# Mutating a minibinder against a Pseudomonas DUF3606 domain-containing protein

Target sequence: MSDERIEDCDQARYHAQLAEQLGITLEELEEWMVDEEELLDDAGHITGHAVHFLKSIPLDLRARVRGMAGEYTAHTGVVPLDEV

Starting binder sequence: DDDEVIIKIIILIRELRETIRRILNRARKRKNKRDRAYVRRRIRRAIRLTTRKIIRIIREALAQ

Backbone model:
């Protein structure tokens, strides 16, 4: 089994969990997200995620995103997949 | 029209390059081998997301 195939399955679940916290659909997230990074504490534990959007994101969609922490960045907390 | 499609694709590629540059710059500031595998995963994911968007734009343009 390749790590790439396992990552593909987990990626969809992961994105769905992020979308739920951001208050948007999975399709909206995958359409407008360009990158996601894990936020870590000093001990290396995940404390949340930073989701970066395309600068072309529609204003009406951006206004609906929960947790906006910058012009094109939203933060989430921990998601269930982080605990696995 | 064709000009609008091309502009959308150029913007997507530019944003991908900026994203990869940002990812690599942050990775250079960390001294952890785990960060290298993590960095590769982030870059692969960013490329996949951008590629999917480009393909959709082209398919929609060809369907018209």

All structures and effects on binding described here were computed, and none was tested by experiment.

## 1. Arg52Leu

The first candidate replaced Arg52, in the binder's second helix, which formed a salt bridge with target Glu30. The mutation was predicted to be harmless but no improvement, so it was not kept. Leucine only grazed Glu30, while binder Arg45 and Arg48 gained contacts around target Gln11 and binder Leu12 left target Leu54. The bridge appeared dispensable.

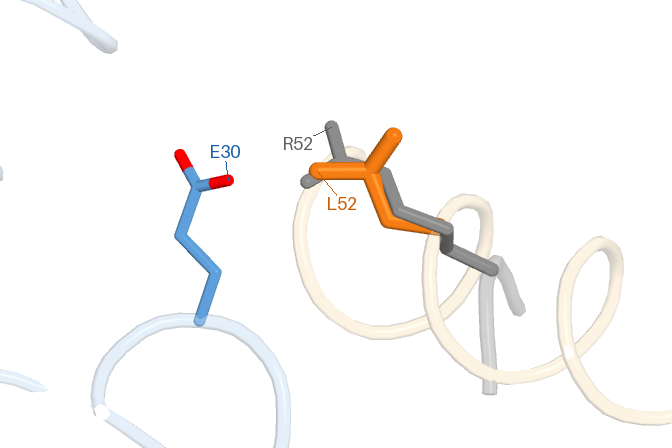
Arg52Leu beside target Glu30, with the old side chain gray, the new one orange and the target blue. Dashes in these pictures mark polar contacts in a single prediction; only those that persist from model to model count as bonds in the text.

## 2. Arg34Leu

Arg34, in a binder loop, brushed target Leu40 and Gly44. Leucine there was predicted to be harmful. It made no lasting target contact, and such faint interactions did not readily explain the loss.

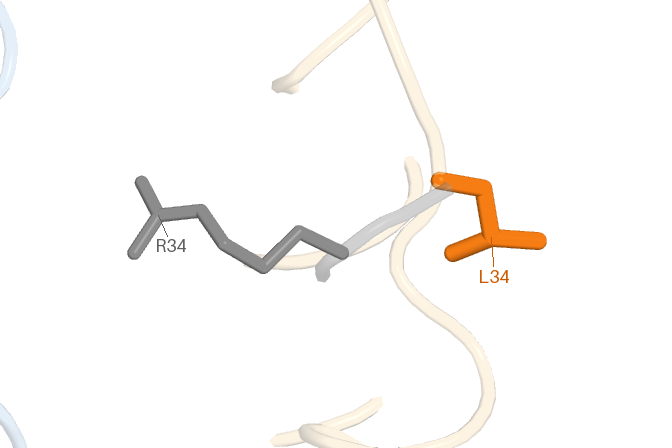
Arg34Leu, with the old binder overlaid on the new pose.

## 3. Arg56His

Late in the second helix, binder Arg56 formed a salt bridge with target Glu31. The prediction for histidine was harmful. It had no stable partner, and binder Arg45 lost its packing against target Gln11. Histidine probably lacked the reach and charge to hold Glu31.

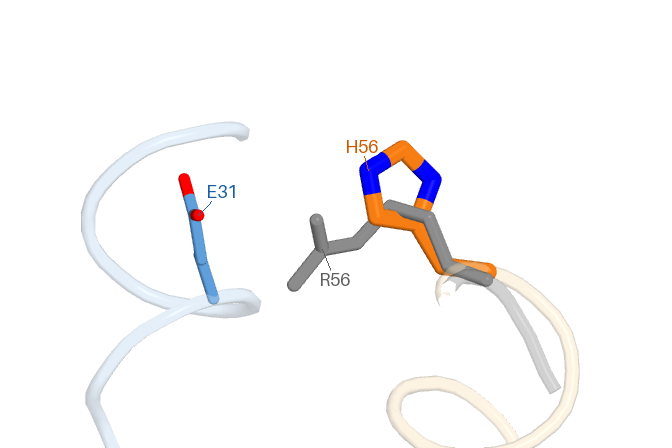
Arg56His near target Glu31.

## 4. Glu15Gly

Glu15, in the binder's first helix, lay against target loop residues Leu54 and Lys55 and hydrogen-bonded to the Lys55 backbone. Glycine was predicted to be very harmful. The binder could not be placed reliably, perhaps because glycine both removed this anchor and loosened the helix.

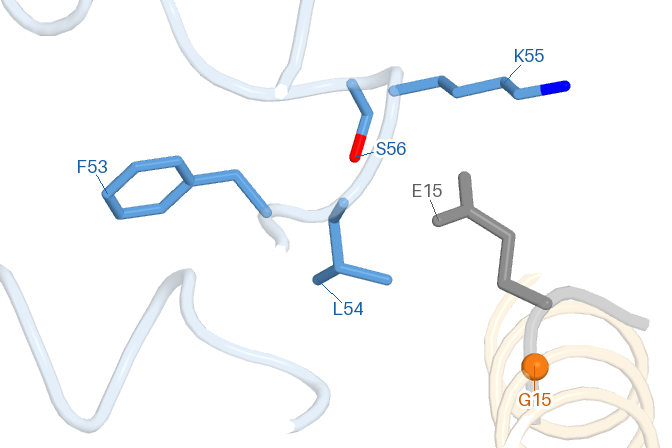
Glu15Gly with target Leu54, Lys55 and their neighbors.

## 5. Arg45Asn

In the second helix, binder Arg45 rested on target Gln11 and formed a salt bridge with Glu36. Asparagine was predicted to be harmless, though without benefit, and was not adopted. It scarcely reached either partner, suggesting that these contacts contributed little in this pose.

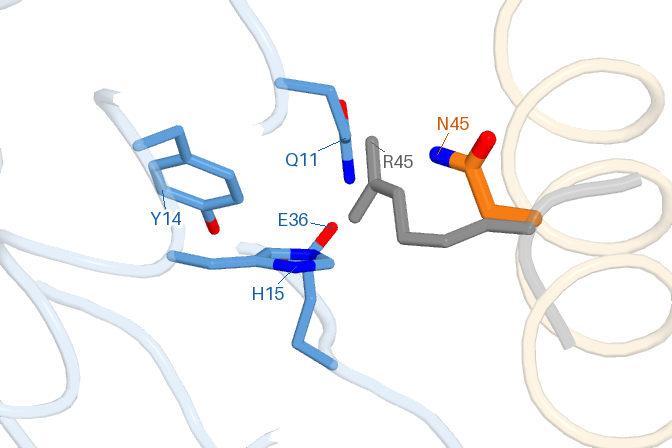
Arg45Asn with target Gln11, Tyr14, His15 and Glu36.

## 6. Glu15Gln

This candidate put a neutral amide in place of binder Glu15, the partner of target Leu54 and Lys55. A harmful effect was predicted. Glutamine still met Leu54 but lost Lys55, and binder Leu12 and Lys53 came away from target Leu54. Similar size was apparently insufficient without the carboxylate.

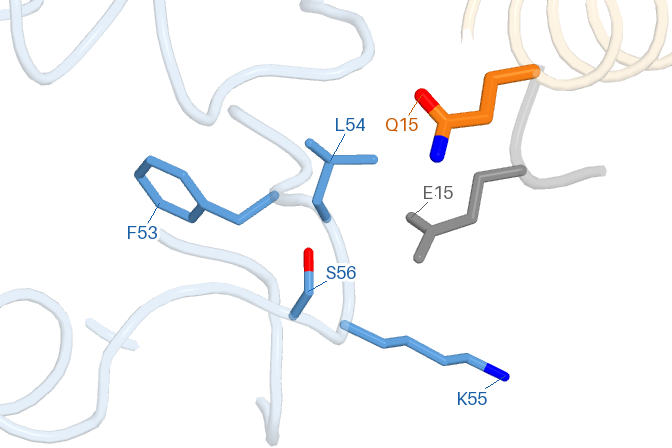
Glu15Gln beside target Leu54 and Lys55.

## 7. Tyr38His

Binder Tyr38, early in the second helix, leaned on target strand residue Glu38 and hydrogen-bonded to its backbone. The mutation was predicted to be harmful. No dependable binding arrangement emerged, possibly because the shorter histidine could not supply both the packing and the hydrogen bond.

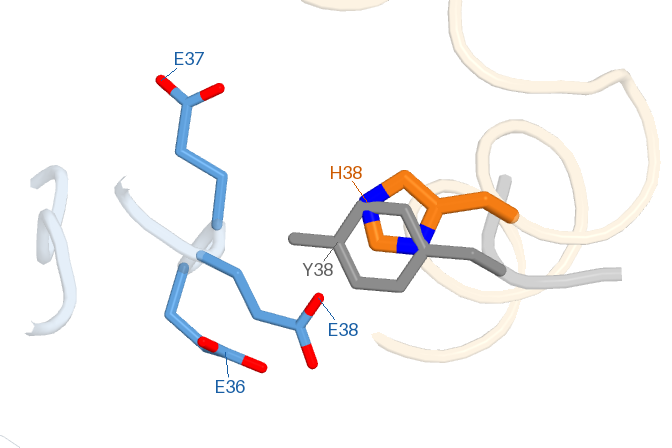
Tyr38His with target Glu36, Glu37 and Glu38.

## 8. Arg42Ala

One turn along, binder Arg42 formed salt bridges with target Asp35 and Glu37. Trimming it to alanine was predicted to be severely harmful. The binder's placement became uncertain, suggesting that a positive charge against this acidic strand was a main anchor.

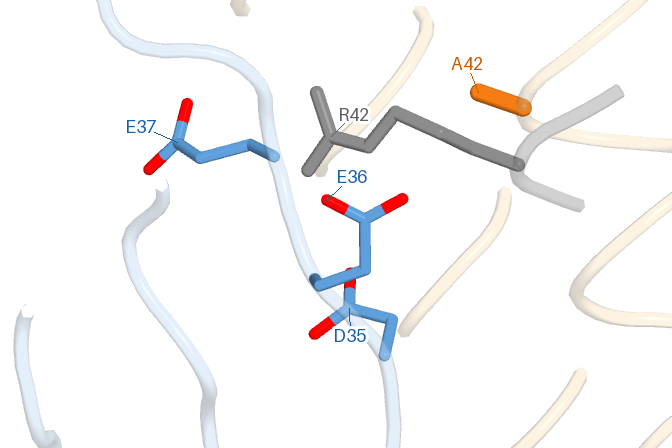
Arg42Ala with target Asp35, Glu36 and Glu37.

## 9. Leu49Ile

Leu49, in the binder's second helix, nestled against target His15, Glu30 and Met33. Its isomer isoleucine was predicted to be very harmful. The modeled complex was too uncertain to reveal a cause, although the similar hydrophobicity pointed to side-chain shape.

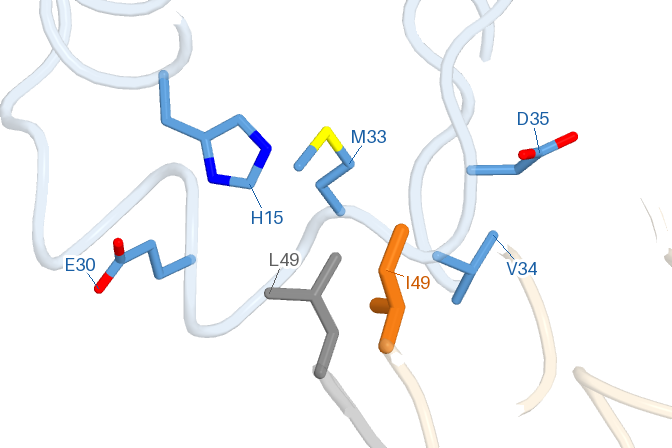
Leu49Ile among target residues including His15, Glu30 and Met33.

## 10. Glu15Tyr

Here an aromatic ring replaced binder Glu15 beside target Leu54 and Lys55. The predicted effect was strongly harmful. No trustworthy pose remained, and the bulky, uncharged ring was probably a poor substitute for the carboxylate.

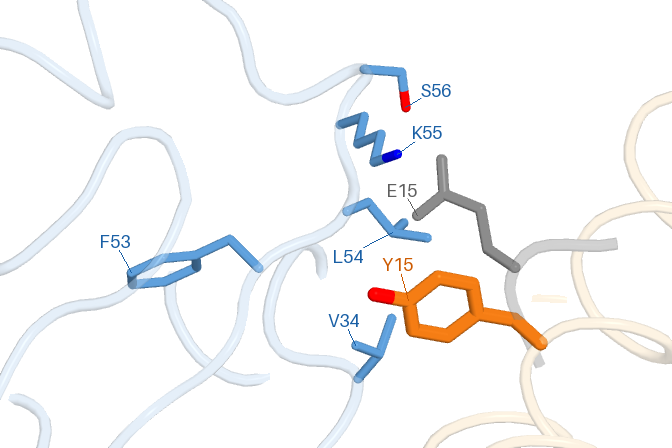
Glu15Tyr with target Val34 and Phe53 through Ser56.

## 11. Glu15Asp

Aspartate kept the charge of binder Glu15 while shortening the side chain that reached target Leu54 and Lys55. It was predicted to be harmful. Only glancing contact with both residues survived, so the position seemed to need glutamate's length as well as its charge.

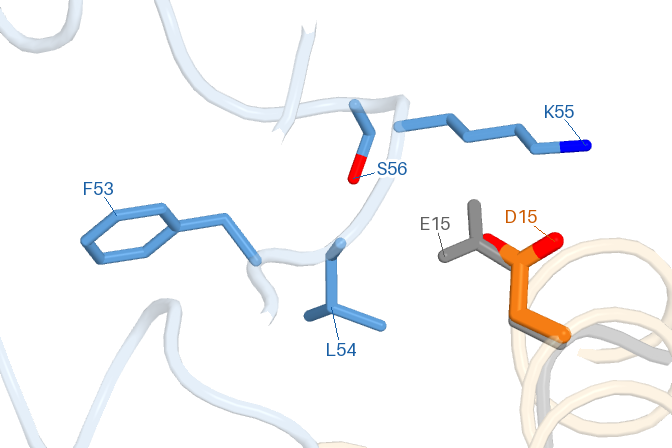
Glu15Asp near target Leu54 and Lys55.

## 12. Arg52Tyr

Binder Arg52, the salt-bridge partner of target Glu30, became tyrosine. This mutation was predicted to be harmful, and the starting sequence remained the best design so far. The ring lay against Glu30. Since leucine had lost the same bridge harmlessly, the ring's bulk or shape was the likelier problem.

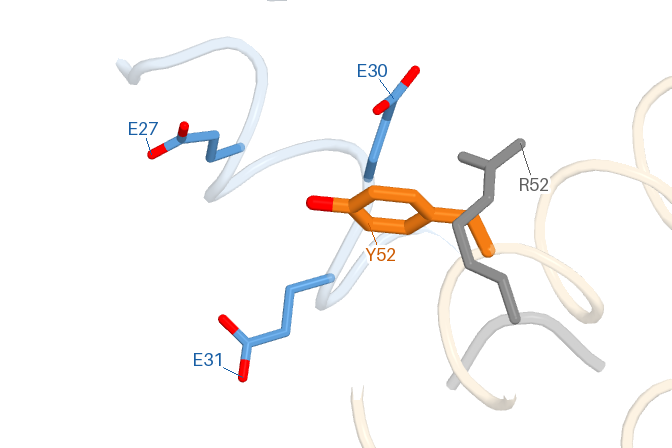
Arg52Tyr with target Glu27, Glu30 and Glu31.

## 13. Lys53Ala

Lys53, in the binder's second helix, hydrogen-bonded to the backbone of target Glu30 and Met33 and touched Glu31, Trp32 and Leu54. Alanine was predicted to be very helpful, and this candidate became the best design so far.

Ala53 had no persistent target contact, but the binder shifted. Its Arg45 left target Gln11 for a salt bridge and backbone hydrogen bond with Glu30, while binder Arg41 settled against Gln11. Binder Leu12 and Arg44 lost target Leu54 and Glu7, respectively. Despite its contacts, the long lysine may have blocked a better fit.

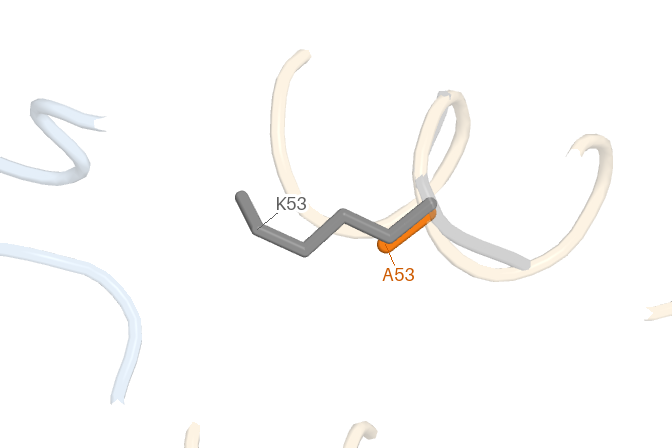
Lys53Ala, with the old binder overlaid on the new pose.

## 14. Arg45Asn

With Lys53Ala carried forward, binder Arg45 formed a salt bridge with target Glu30, hydrogen-bonded to the Glu30 and Met33 backbone, and lay along Met33 and Val34. Asparagine was now predicted to be very harmful. It only skimmed target Gln11 and Glu36, and binder Arg22 lost target Asp35 and His52. A previously harmless mutation had become costly, probably because the shifted pose depended on Arg45.

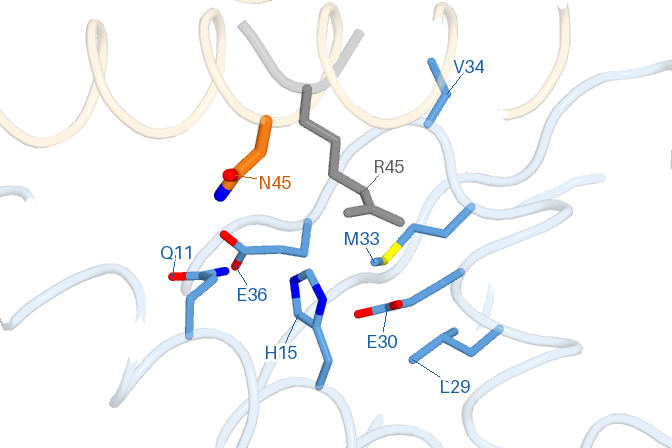
Arg45Asn with target residues including Gln11, Glu30, Met33 and Glu36.

## 15. Thr19Asp

Thr19, in the binder's first helix, made light contact with target Val34 and Asp35. For aspartate, the prediction was strongly harmful. The binder had no reliable placement, plausibly because the new negative charge repelled Asp35.

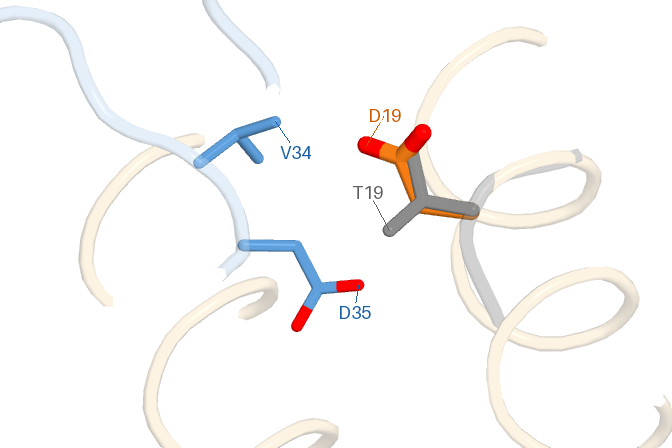
Thr19Asp near target Val34 and Asp35, with the variant overlaid on the earlier design's pose.

## 16. Arg45Ser

This candidate substituted serine for binder Arg45, which engaged target Glu30, Met33 and Val34. It was predicted to be very harmful. Serine hydrogen-bonded to target Gln11 instead, and binder Leu49 lost target Glu31 and Val34. Like asparagine, it seemed to lack the length and charge this pose required.

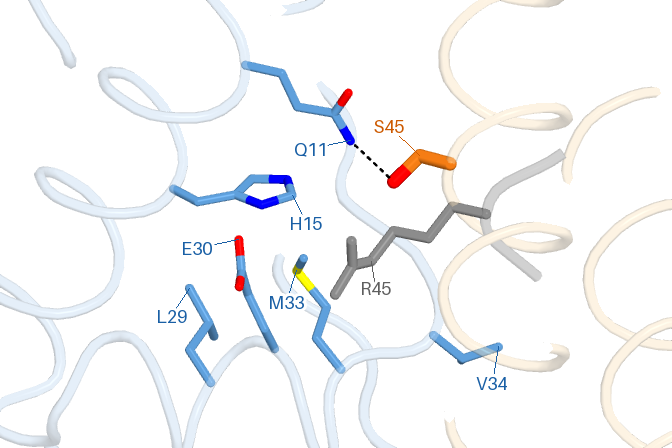
Arg45Ser with target residues including Gln11, Glu30, Met33 and Val34.

## 17. Leu49Val

In the best design so far, binder Leu49 sat against target Glu31, Val34 and Leu54. Valine was predicted to be helpful and was kept. It contacted the hydrophobic target residues Met33, Val34 and Leu54. Binder Arg52 gained a hydrogen bond to the target Glu30 backbone, while binder Arg34 lost a salt bridge with target Glu38.

The smaller side chain may have fitted this patch more snugly. Isoleucine branches in the same way, but it is larger and was tried before the pose shifted, so size and context could not be separated.

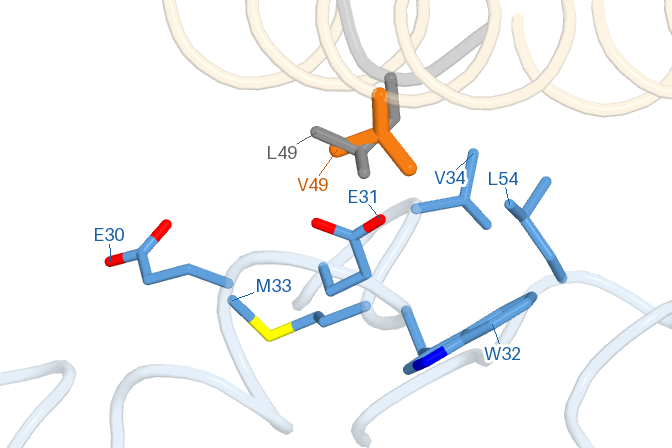
Leu49Val with target Glu30 through Val34 and Leu54.

## What this target wants from a binder

The best design overall was Leu49Val/Lys53Ala, predicted to be far better than the start, with a confidently modeled interface.

Final sequence: DDDEVIIKIIILIRELRETIRRILNRARKRKNKRDRAYVRRRIRRAIRVTTRAIIRIIREALAQ

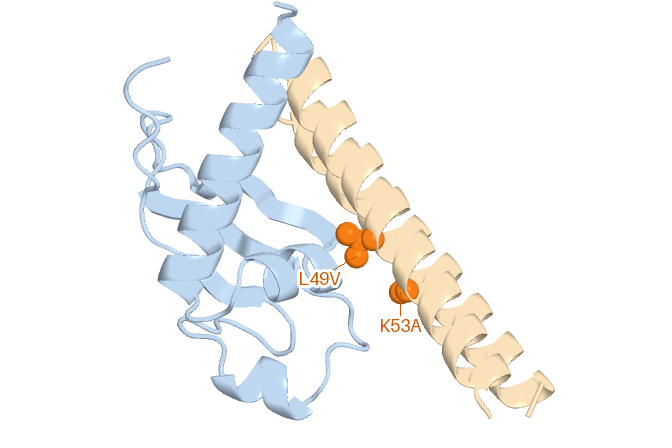
The final complex, with the target pale blue, the binder pale orange and the Leu49Val/Lys53Ala side chains as orange spheres.

The predictions favored long, positive side chains facing the target's acidic surface: binder Arg42 at target Asp35 and Glu37, Arg56 at Glu31 and, in the shifted pose, Arg45 at Glu30. Binder Arg22, Arg26 and Arg41 also formed salt bridges in the final model, but were never mutated. Binder Glu15 and Tyr38, which combined packing with hydrogen bonds to the target backbone, were preferred over every replacement tried.

Near target Met33, Val34 and Leu54, the predictions favored small nonpolar binder residues: alanine at 53 and, with that in place, valine at 49. They disfavored shortening the anchoring arginines, placing aspartate at binder position 19 beside target Asp35 and, in the starting binder, introducing leucine at 34, isoleucine at 49 or tyrosine at 52.